# Mutating a helical minibinder against a DUF6817 protein

The target is a DUF6817 domain-containing protein, or possibly just one domain of it.

Target sequence: MKEKFKQLAELGAGDFQHLNGSLTEHLKGTQNILKQWGASDVLQTAGLFHAAYGTAGFDENMVSLDQRKYIAEIIGEEEEALVYLYCSCDRDHVFPQFNKEKSIKFRDRFNETSIEIDDKTLNLFCELTVANELELVLASDDFKKQYGEELLELFRRMDAYLSPQAVKAYREALSDL

Starting binder: MQDDSDIAFIMMLLEMLEDLMDDPPGKGEIKKLVRILEMLIKMLKKMPNSEKREKIKEILEEFLEELEEEEEEEEEEQ

Predicted starting complex, target first:
């Protein structure tokens, strides 16, 4: 069993290494940032798979919504629920509410419904959001120039939900704007 | 592009597979390994064929067969 896995890893790495793209690096980078911040395995896995169903404004998806149960069997039910929440988030509706509304009403862009979520879930959502966007800021000077001020404004509104490590990280990465 | 998304998904599945194989798999982990291998085979069937990819598919199928035999043995012991 372990020898077949080593065989697969060597052949798989060779076949896919030259086709590996910025999306793979971004997903791994998001997971690594969350790991550095001391995030749970649930959140780290959600970071790795956060684009599974696509996200608002970034419509390439890895799998279809019909496969949610199958993905939950692979990554875990809690992990998949968080991935779905992240992918389904209507950011234009939800993001303006942070630090401006008493409670945050999530809008699911896939089925156009609104839901209330608890503080624990809001913490996970915000931590994932900052890790995801900060990975792009760190990986691309052009992305940082184009979106850095907007992201800094957003992250400041999320402060109440973020870990101290996330707050320190985004303030350092965006300090020179 | 969709090809970049498919490759990223394959790489994420391979990373999960590596993490699960670091320790001996428990009962629940065998089923997860089966699902990962099934999905990897499905993804490779969607990609342009090559001798290297055929060999990878063959290894995945052999590995899946071994894990399914272990899964059946566990069910019979209950």
């Amino acid at each position: 069993m372990k020898e077949k896995f080593k065989q697969l890893a060597e052949l798989g790495a060779g076949d896919f290494q030259h086709l590996n793209g910025s999306l793979t690096e971004h997903l791994k980078g998001t997971q690594n940032i969350l790991k550095q911040w001391g995030a749970s395995d649930v959140l780290q896995t959600a970071g790795l798979f956060h684009a599974a169903y696509g996200t608002a404004g970034f419509d390439e998806n890895m799998v279809s919504l019909d496969q949610r149960k199958y993905i939950a069997e692979i990554i875990g039910e809690e992990e998949e629920a968080l991935v779905y929440l992240y992918c389904s988030c209507d950011r234009d509706h939800v993001f303006p509410q942070f630090n401006k509304e008493k409670s945050i009403k999530f809008r699911d862009r896939f089925n156009e419904t609104s839901i209330e979520i608890d503080d624990k879930t809001l913490n996970l959502f915000c931590e994932l959001t900052v890790a995801n966007e900060l990975e792009l800021v760190l990986a691309s000077d052009d992305f940082k120039k184009q979106y850095g001020e907007e992201l800094l404004e957003l992250f400041r509104r999320m402060d109440a939900y973020l870990s101290p490590q996330a707050v320190k990280a985004y303030r350092e990465a965006l300090s020179d704007l | 592009m969709q090809d970049d998304s498919d490759i990223a998904f394959i790489m994420m599945l391979l990373e999960m597979l590596e993490d699960l194989m670091d320790d001996p798999p428990g009962k629940g982990e065998i089923k997860k390994l089966v699902r990962i291998l099934e999905m990897l085979i499905k993804m490779l069937k969607k990609m342009p064929n090559s001798e290297k990819r055929e060999k990878i598919k063959e290894i995945l199928e052999e590995f899946l067969e071994e894990l399914e035999e272990e899964e059946e043995e566990e069910e019979e012991e209950q």

The site is formed by several target helices and nearby loops. It offers hydrophobic residues such as F5, F16, F49 and I74, along with charged ones such as K4, D15 and E73. The binder is a three-helix miniprotein of 78 residues.

All structures and effects on binding here come from computation, not experiment. Each candidate adds one mutation to the reference, the best design so far, and is compared with it.

## 1. A8E

In the binder's first helix, A8 rests against the target's L23 and T24. Replacing it with glutamate is predicted to be harmful, and the mutation is dropped.

The complex can no longer be modelled with confidence, so there are no new contacts to inspect. A longer, charged side chain probably fits poorly where a methyl group sat against leucine.

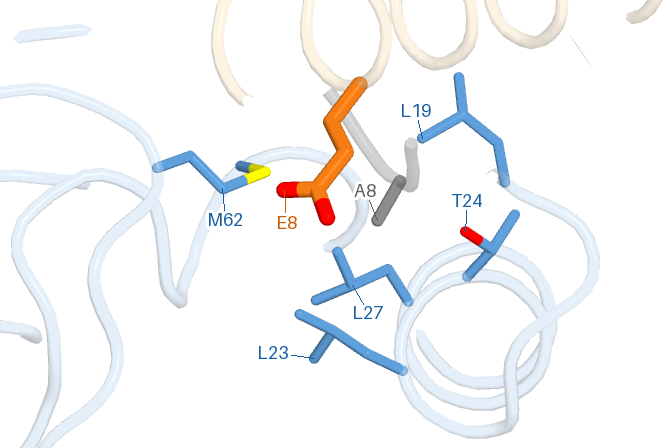
A8E near target L19, L23, T24, L27 and M62, with the old side chain in gray, the new one in orange and target residues in blue. These views use one predicted model apiece and draw its polar contacts as dashes; the text counts only contacts that most of the models share.

## 2. M21Y

Binder M21 lies in the loop after the first helix, touching the target's M1 and F5. With tyrosine here, predicted binding is essentially unchanged, so the reference stays.

The ring keeps F5 and trades M1 for K2, while binder M39 picks up target I74. In this pose, the exchange seems to be an even one.

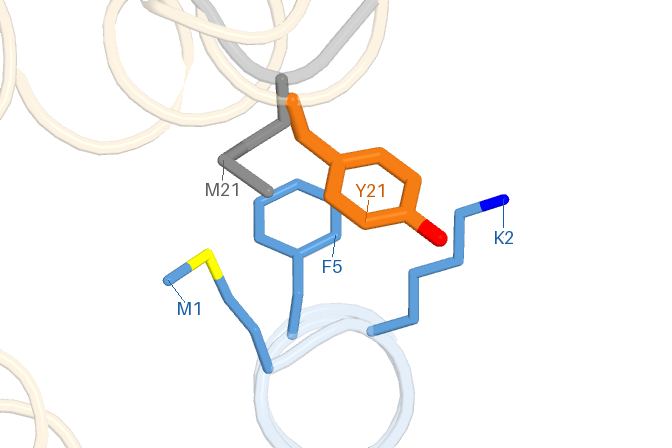
M21Y beside target M1, K2 and F5.

## 3. M21A

The same methionine, lying against target M1 and F5, now becomes alanine. This is predicted to be harmless, but offers no gain and is not kept.

Alanine still touches F5, though not M1. With both large and small replacements tolerated, this position probably contributes little in the starting pose.

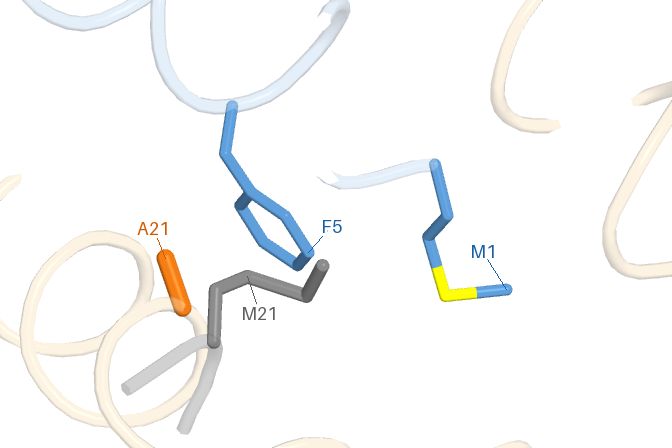
M21A beside target M1 and F5.

## 4. M1R

The binder's own first residue, M1, makes a backbone hydrogen bond to target E60. Switching to arginine leaves predicted affinity about level, and the reference stands.

Arginine only grazes E60, forming no salt bridge despite the opposite charges. Elsewhere, binder I56 gains target L8 and binder I59 gains target K4. The chain end may be too mobile to hold a charge pair.

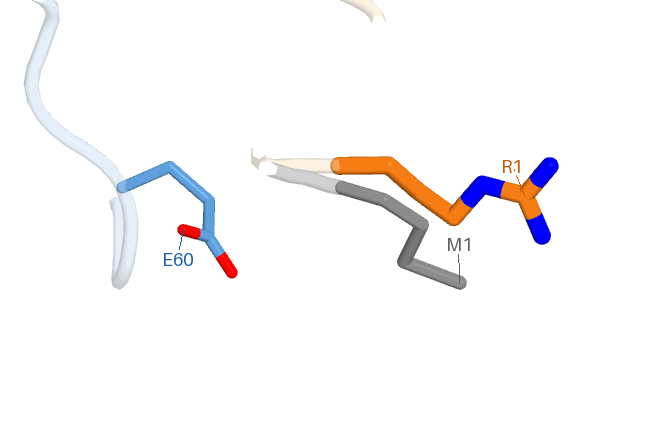
M1R beside target E60.

## 5. L44H

L44, in the binder's second helix, leans on the target's F16. Histidine is expected neither to help nor to hurt, and is not adopted.

H44 finds no lasting partner on the target. The hydrogen bond from binder S5 to target E60 also goes, as does the salt bridge from binder R53 to target D15. These interactions appear dispensable in the starting design.

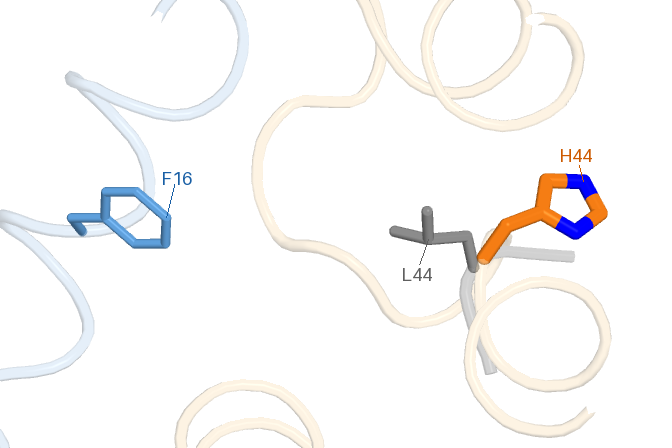
L44H beside target F16.

## 6. I7V

Early in the binder's first helix, I7 contacts the target loop residue L19. Trimming it to valine makes little difference to predicted binding, so isoleucine remains.

Valine still reaches L19. It is one carbon shorter but likewise branched and nonpolar, which seems sufficient here.

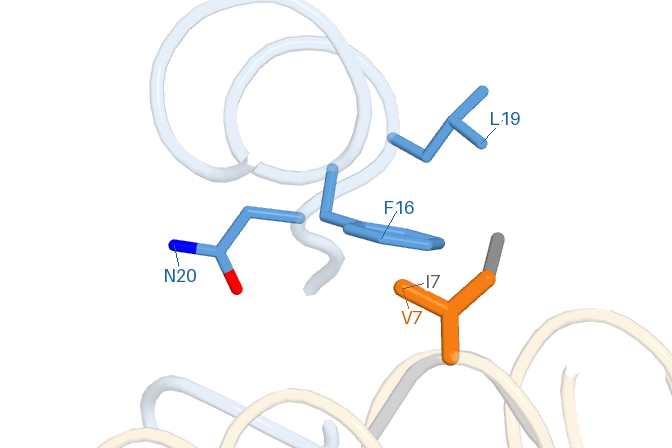
I7V near target F16, L19 and N20.

## 7. M39A

Binder M39 projects from the second helix onto the target's Y70. When it becomes alanine, predicted affinity rises sharply, and this candidate becomes the reference.

The binder shifts, bringing A39 against target E73 and I74. Its first helix makes new contacts: D4 with target L19, I7 with target F16, and F9 with target A52. In exchange, binder S5, A8 and I10 let go of target E60, L23 and F16, respectively.

Methionine may have acted as a spacer, holding the helices apart. Alanine favors helix formation and takes up little room, which could let the whole binder settle into a better fit.

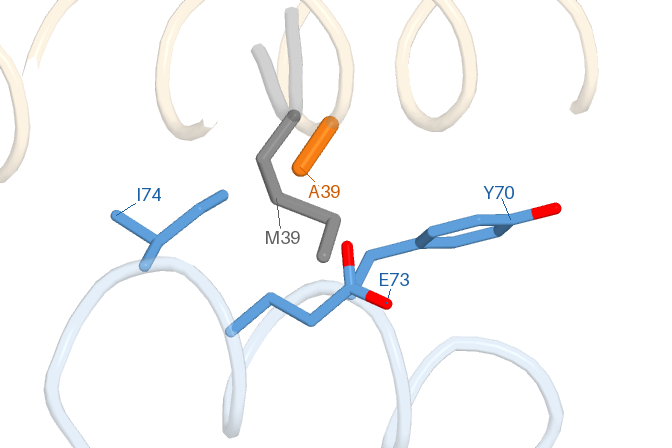
M39A near target Y70, E73 and I74, with the old binder laid onto the new pose.

## 8. I56M

In the new reference, I56 of the binder's third helix sits against target F16. Methionine here is expected to hurt badly, and is rejected.

M56 touches more of the target, adding L8, L11 and G12. However, binder D4 loses target L19, binder F9 loses target A52, and binder L13 loses target F49. The longer side chain may unseat the first helix, at a cost that new contacts, such as binder M12 with target K28, do not repay.

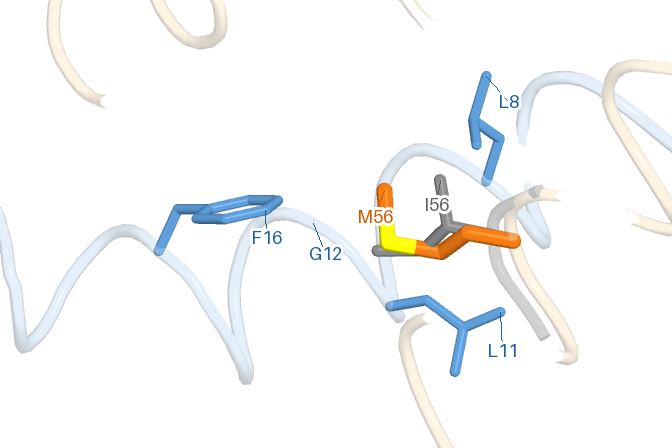
I56M near target L8, L11, G12 and F16, with the old binder laid onto the new pose.

## 9. E18K

Binder E18, late in the first helix, lies against target F5. Reversing its charge with lysine greatly reduces predicted binding, so glutamate stays.

Lysine still touches F5, but the pose moves. Binder I10 returns to target F16, among other gains, while the same first-helix contacts with target L19, A52 and F49 disappear. Repulsion from the target's K2 and K4, close to F5 in sequence, is one possibility, though the contacts do not establish it.

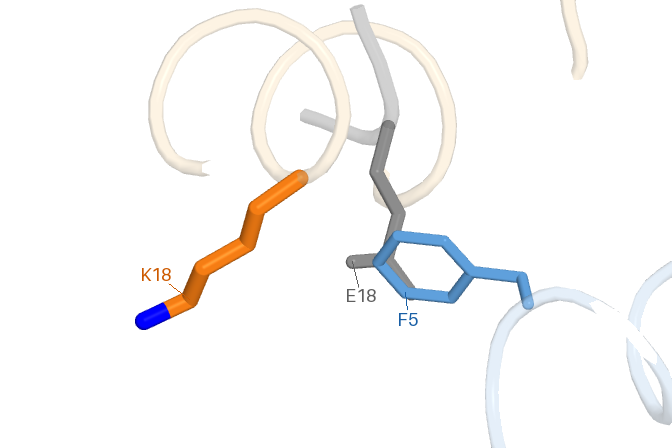
E18K beside target F5.

## 10. F9M

From the binder's first helix, F9 nestles among target F49, A52, M62, V63 and I71. Methionine is predicted to be very harmful and is discarded.

No reliable pose emerges. Methionine is hydrophobic too, but a flexible chain probably cannot fill this pocket the way a broad, rigid ring does.

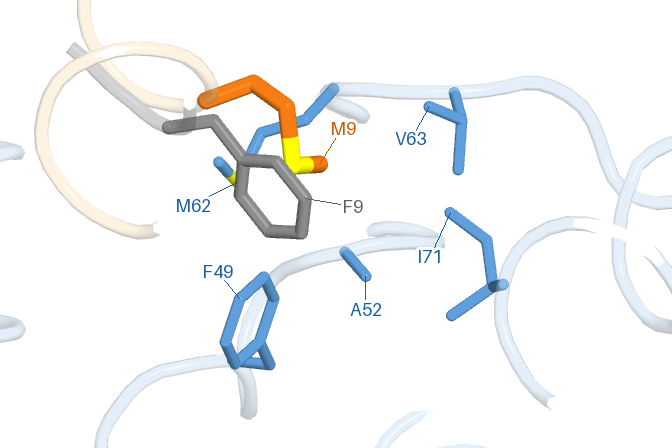
F9M near target F49, A52, M62, V63 and I71.

## 11. P25G

P25 sits in the loop between the binder's first two helices and touches target M1. With glycine, predicted affinity falls steeply, and the reference holds.

G25 has no stable contact with the target. Binder A8 and I10 regain their starting partners, while binder D4, F9 and L13 lose target L19, A52 and I74, respectively. Proline restricts the backbone and glycine frees it, so a stiff loop may help position the helices.

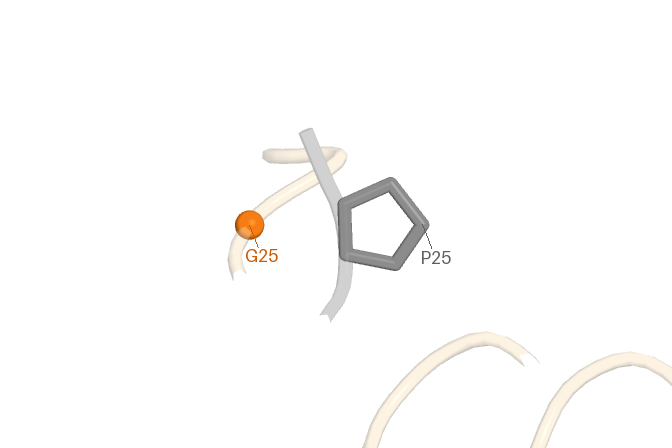
P25G, with the old binder laid onto the new pose and no target residue close enough to draw.

## 12. K55Q

On the binder's third helix, K55 touches target L11 and forms a salt bridge with target D15. Glutamine is expected to hurt, so lysine is retained.

Q55 keeps L11 but, being neutral, cannot make the salt bridge, which is the likeliest cause. Other contacts reshuffle too, with binder I56 moving from target F16 to L11.

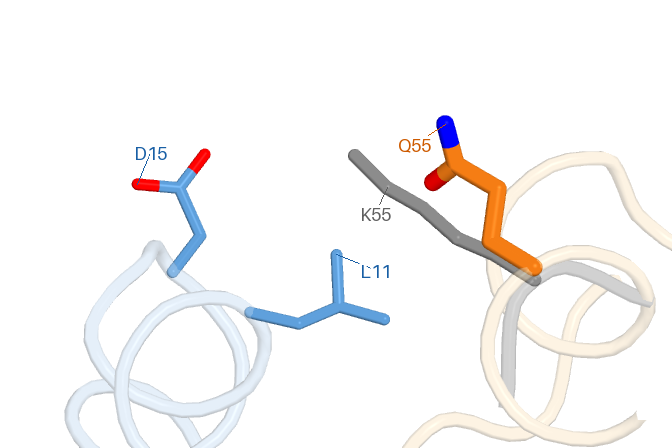
K55Q beside target L11 and D15.

## 13. M43F

M43, in the binder's second helix, lies across target Q67, Y70 and I71 and makes a backbone hydrogen bond with Q67. Predicted binding is much reduced with phenylalanine, which is not carried forward.

The ring contacts target V63 instead, giving up all of methionine's partners. Binder D4, I7 and F9 also lose the contacts they gained with M39A. This spot seems to suit a slim, flexible chain better than a bulky ring.

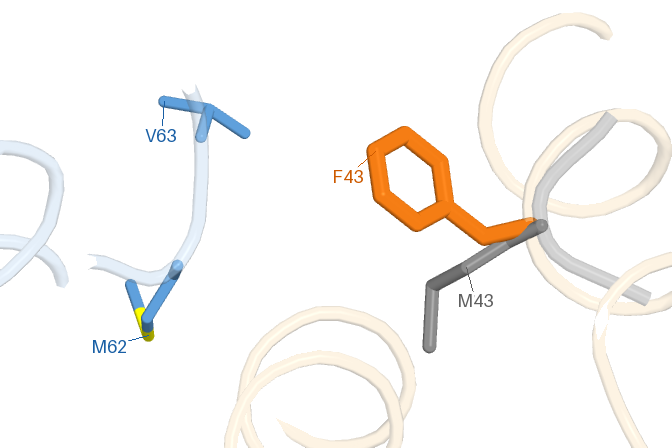
M43F near target M62 and V63, with the old binder laid onto the new pose.

## 14. D4N

Binder D4, near the start of the first helix, touches target L19. Asparagine has nearly the same shape without the charge. The swap is predicted to be strongly harmful, and aspartate stays.

N4 still touches L19, so the local contact does not explain the result. Farther off, binder K55 loses its salt bridge to target D15 and binder I56 leaves target F16. Negative charge often stabilizes the start of a helix, which might matter here.

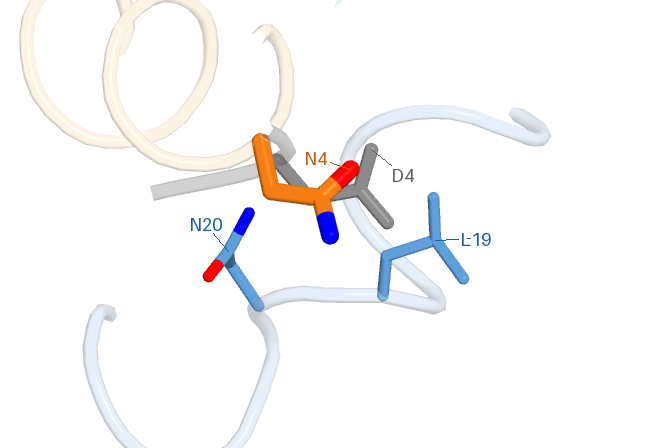
D4N beside target L19 and N20.

## 15. I7T

In the current reference, binder I7 contacts both F16 and L19 of the target. Threonine brings a large fall in predicted affinity and is set aside.

The binder's placement becomes uncertain. Threonine resembles the valine tolerated earlier, but its hydroxyl probably suits these nonpolar neighbors poorly. Valine was tried before the pose shifted, however, so size could also matter now.

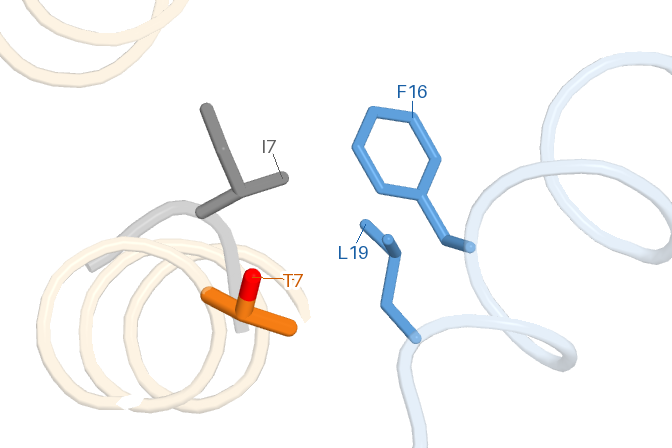
I7T beside target F16 and L19.

## 16. D23E

Binder D23, in the loop after the first helix, rests against target K2 and forms a salt bridge with it. Lengthening it to glutamate is predicted to be harmless, though no improvement, and the reference stays.

E23 keeps touching K2 without the salt bridge, and binder M21 regains target M1. That charge pair appears to add little.

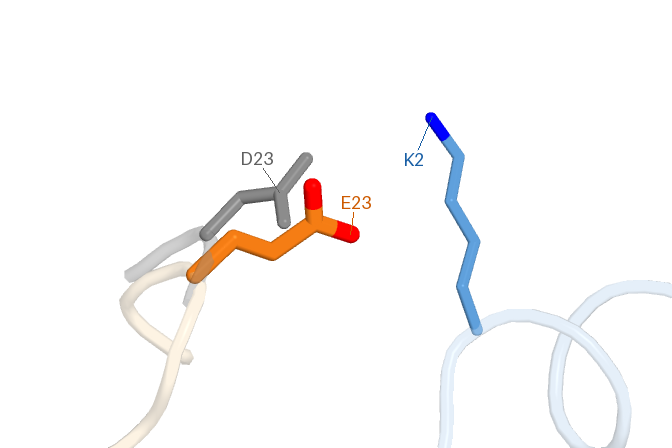
D23E beside target K2.

## 17. M21Y

Tyrosine is tried again at binder position 21, now alongside M39A, where the loop methionine has no consistent target contact. Predicted binding is improved, and the candidate becomes the reference.

Y21 only brushes target M1, while binder D23 loses its salt bridge to target K2 and binder L33 leaves target M1. These contacts do not account for the gain. Since the same mutation was neutral in the starting design, its benefit seems to depend on M39A.

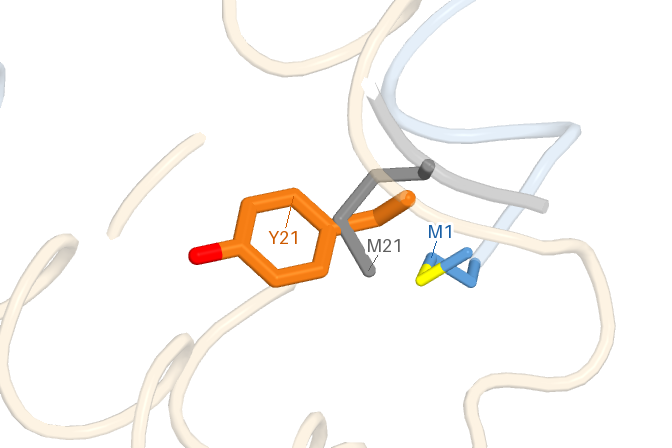
M21Y beside target M1.

## The resulting design

The best design carries M39A and M21Y. It is predicted to bind far better than the start, with a confidently modelled interface.

Final binder: MQDDSDIAFIMMLLEMLEDLYDDPPGKGEIKKLVRILEALIKMLKKMPNSEKREKIKEILEEFLEELEEEEEEEEEEQ

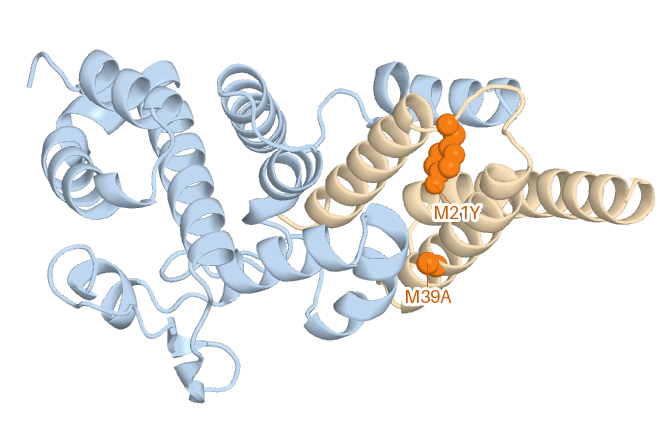
The whole final complex, with the target in pale blue, the binder in pale orange and the side chains that differ from the start as orange spheres.

## What this target wants from a binder

The predictions favor a hydrophobic first helix, anchored by binder F9 in the pocket around target F49, M62, V63 and I71. Binder position 7 should stay nonpolar against target F16 and L19, and position 8 does better with alanine than glutamate. Binder M12, L13 and M16 also cover target F49, though they were not mutated.

On the binder's second helix, the models prefer a small residue at 39, facing target Y70, E73 and I74, and flexible methionine at 43. On the third, they prefer isoleucine at 56 against target F16 and a positive charge at 55 to pair with target D15. They also favor keeping binder D4, E18 and P25, and adding Y21 once A39 is in place, though the reasons are less clear.

The predictions argue against removing the ring at binder position 9, adding polarity at 7 or charge at 8, putting a ring at 43, lengthening 56 or loosening the loop at 25. More contacts at one residue are no guarantee of better predicted binding: the largest gain here comes from shrinking a side chain.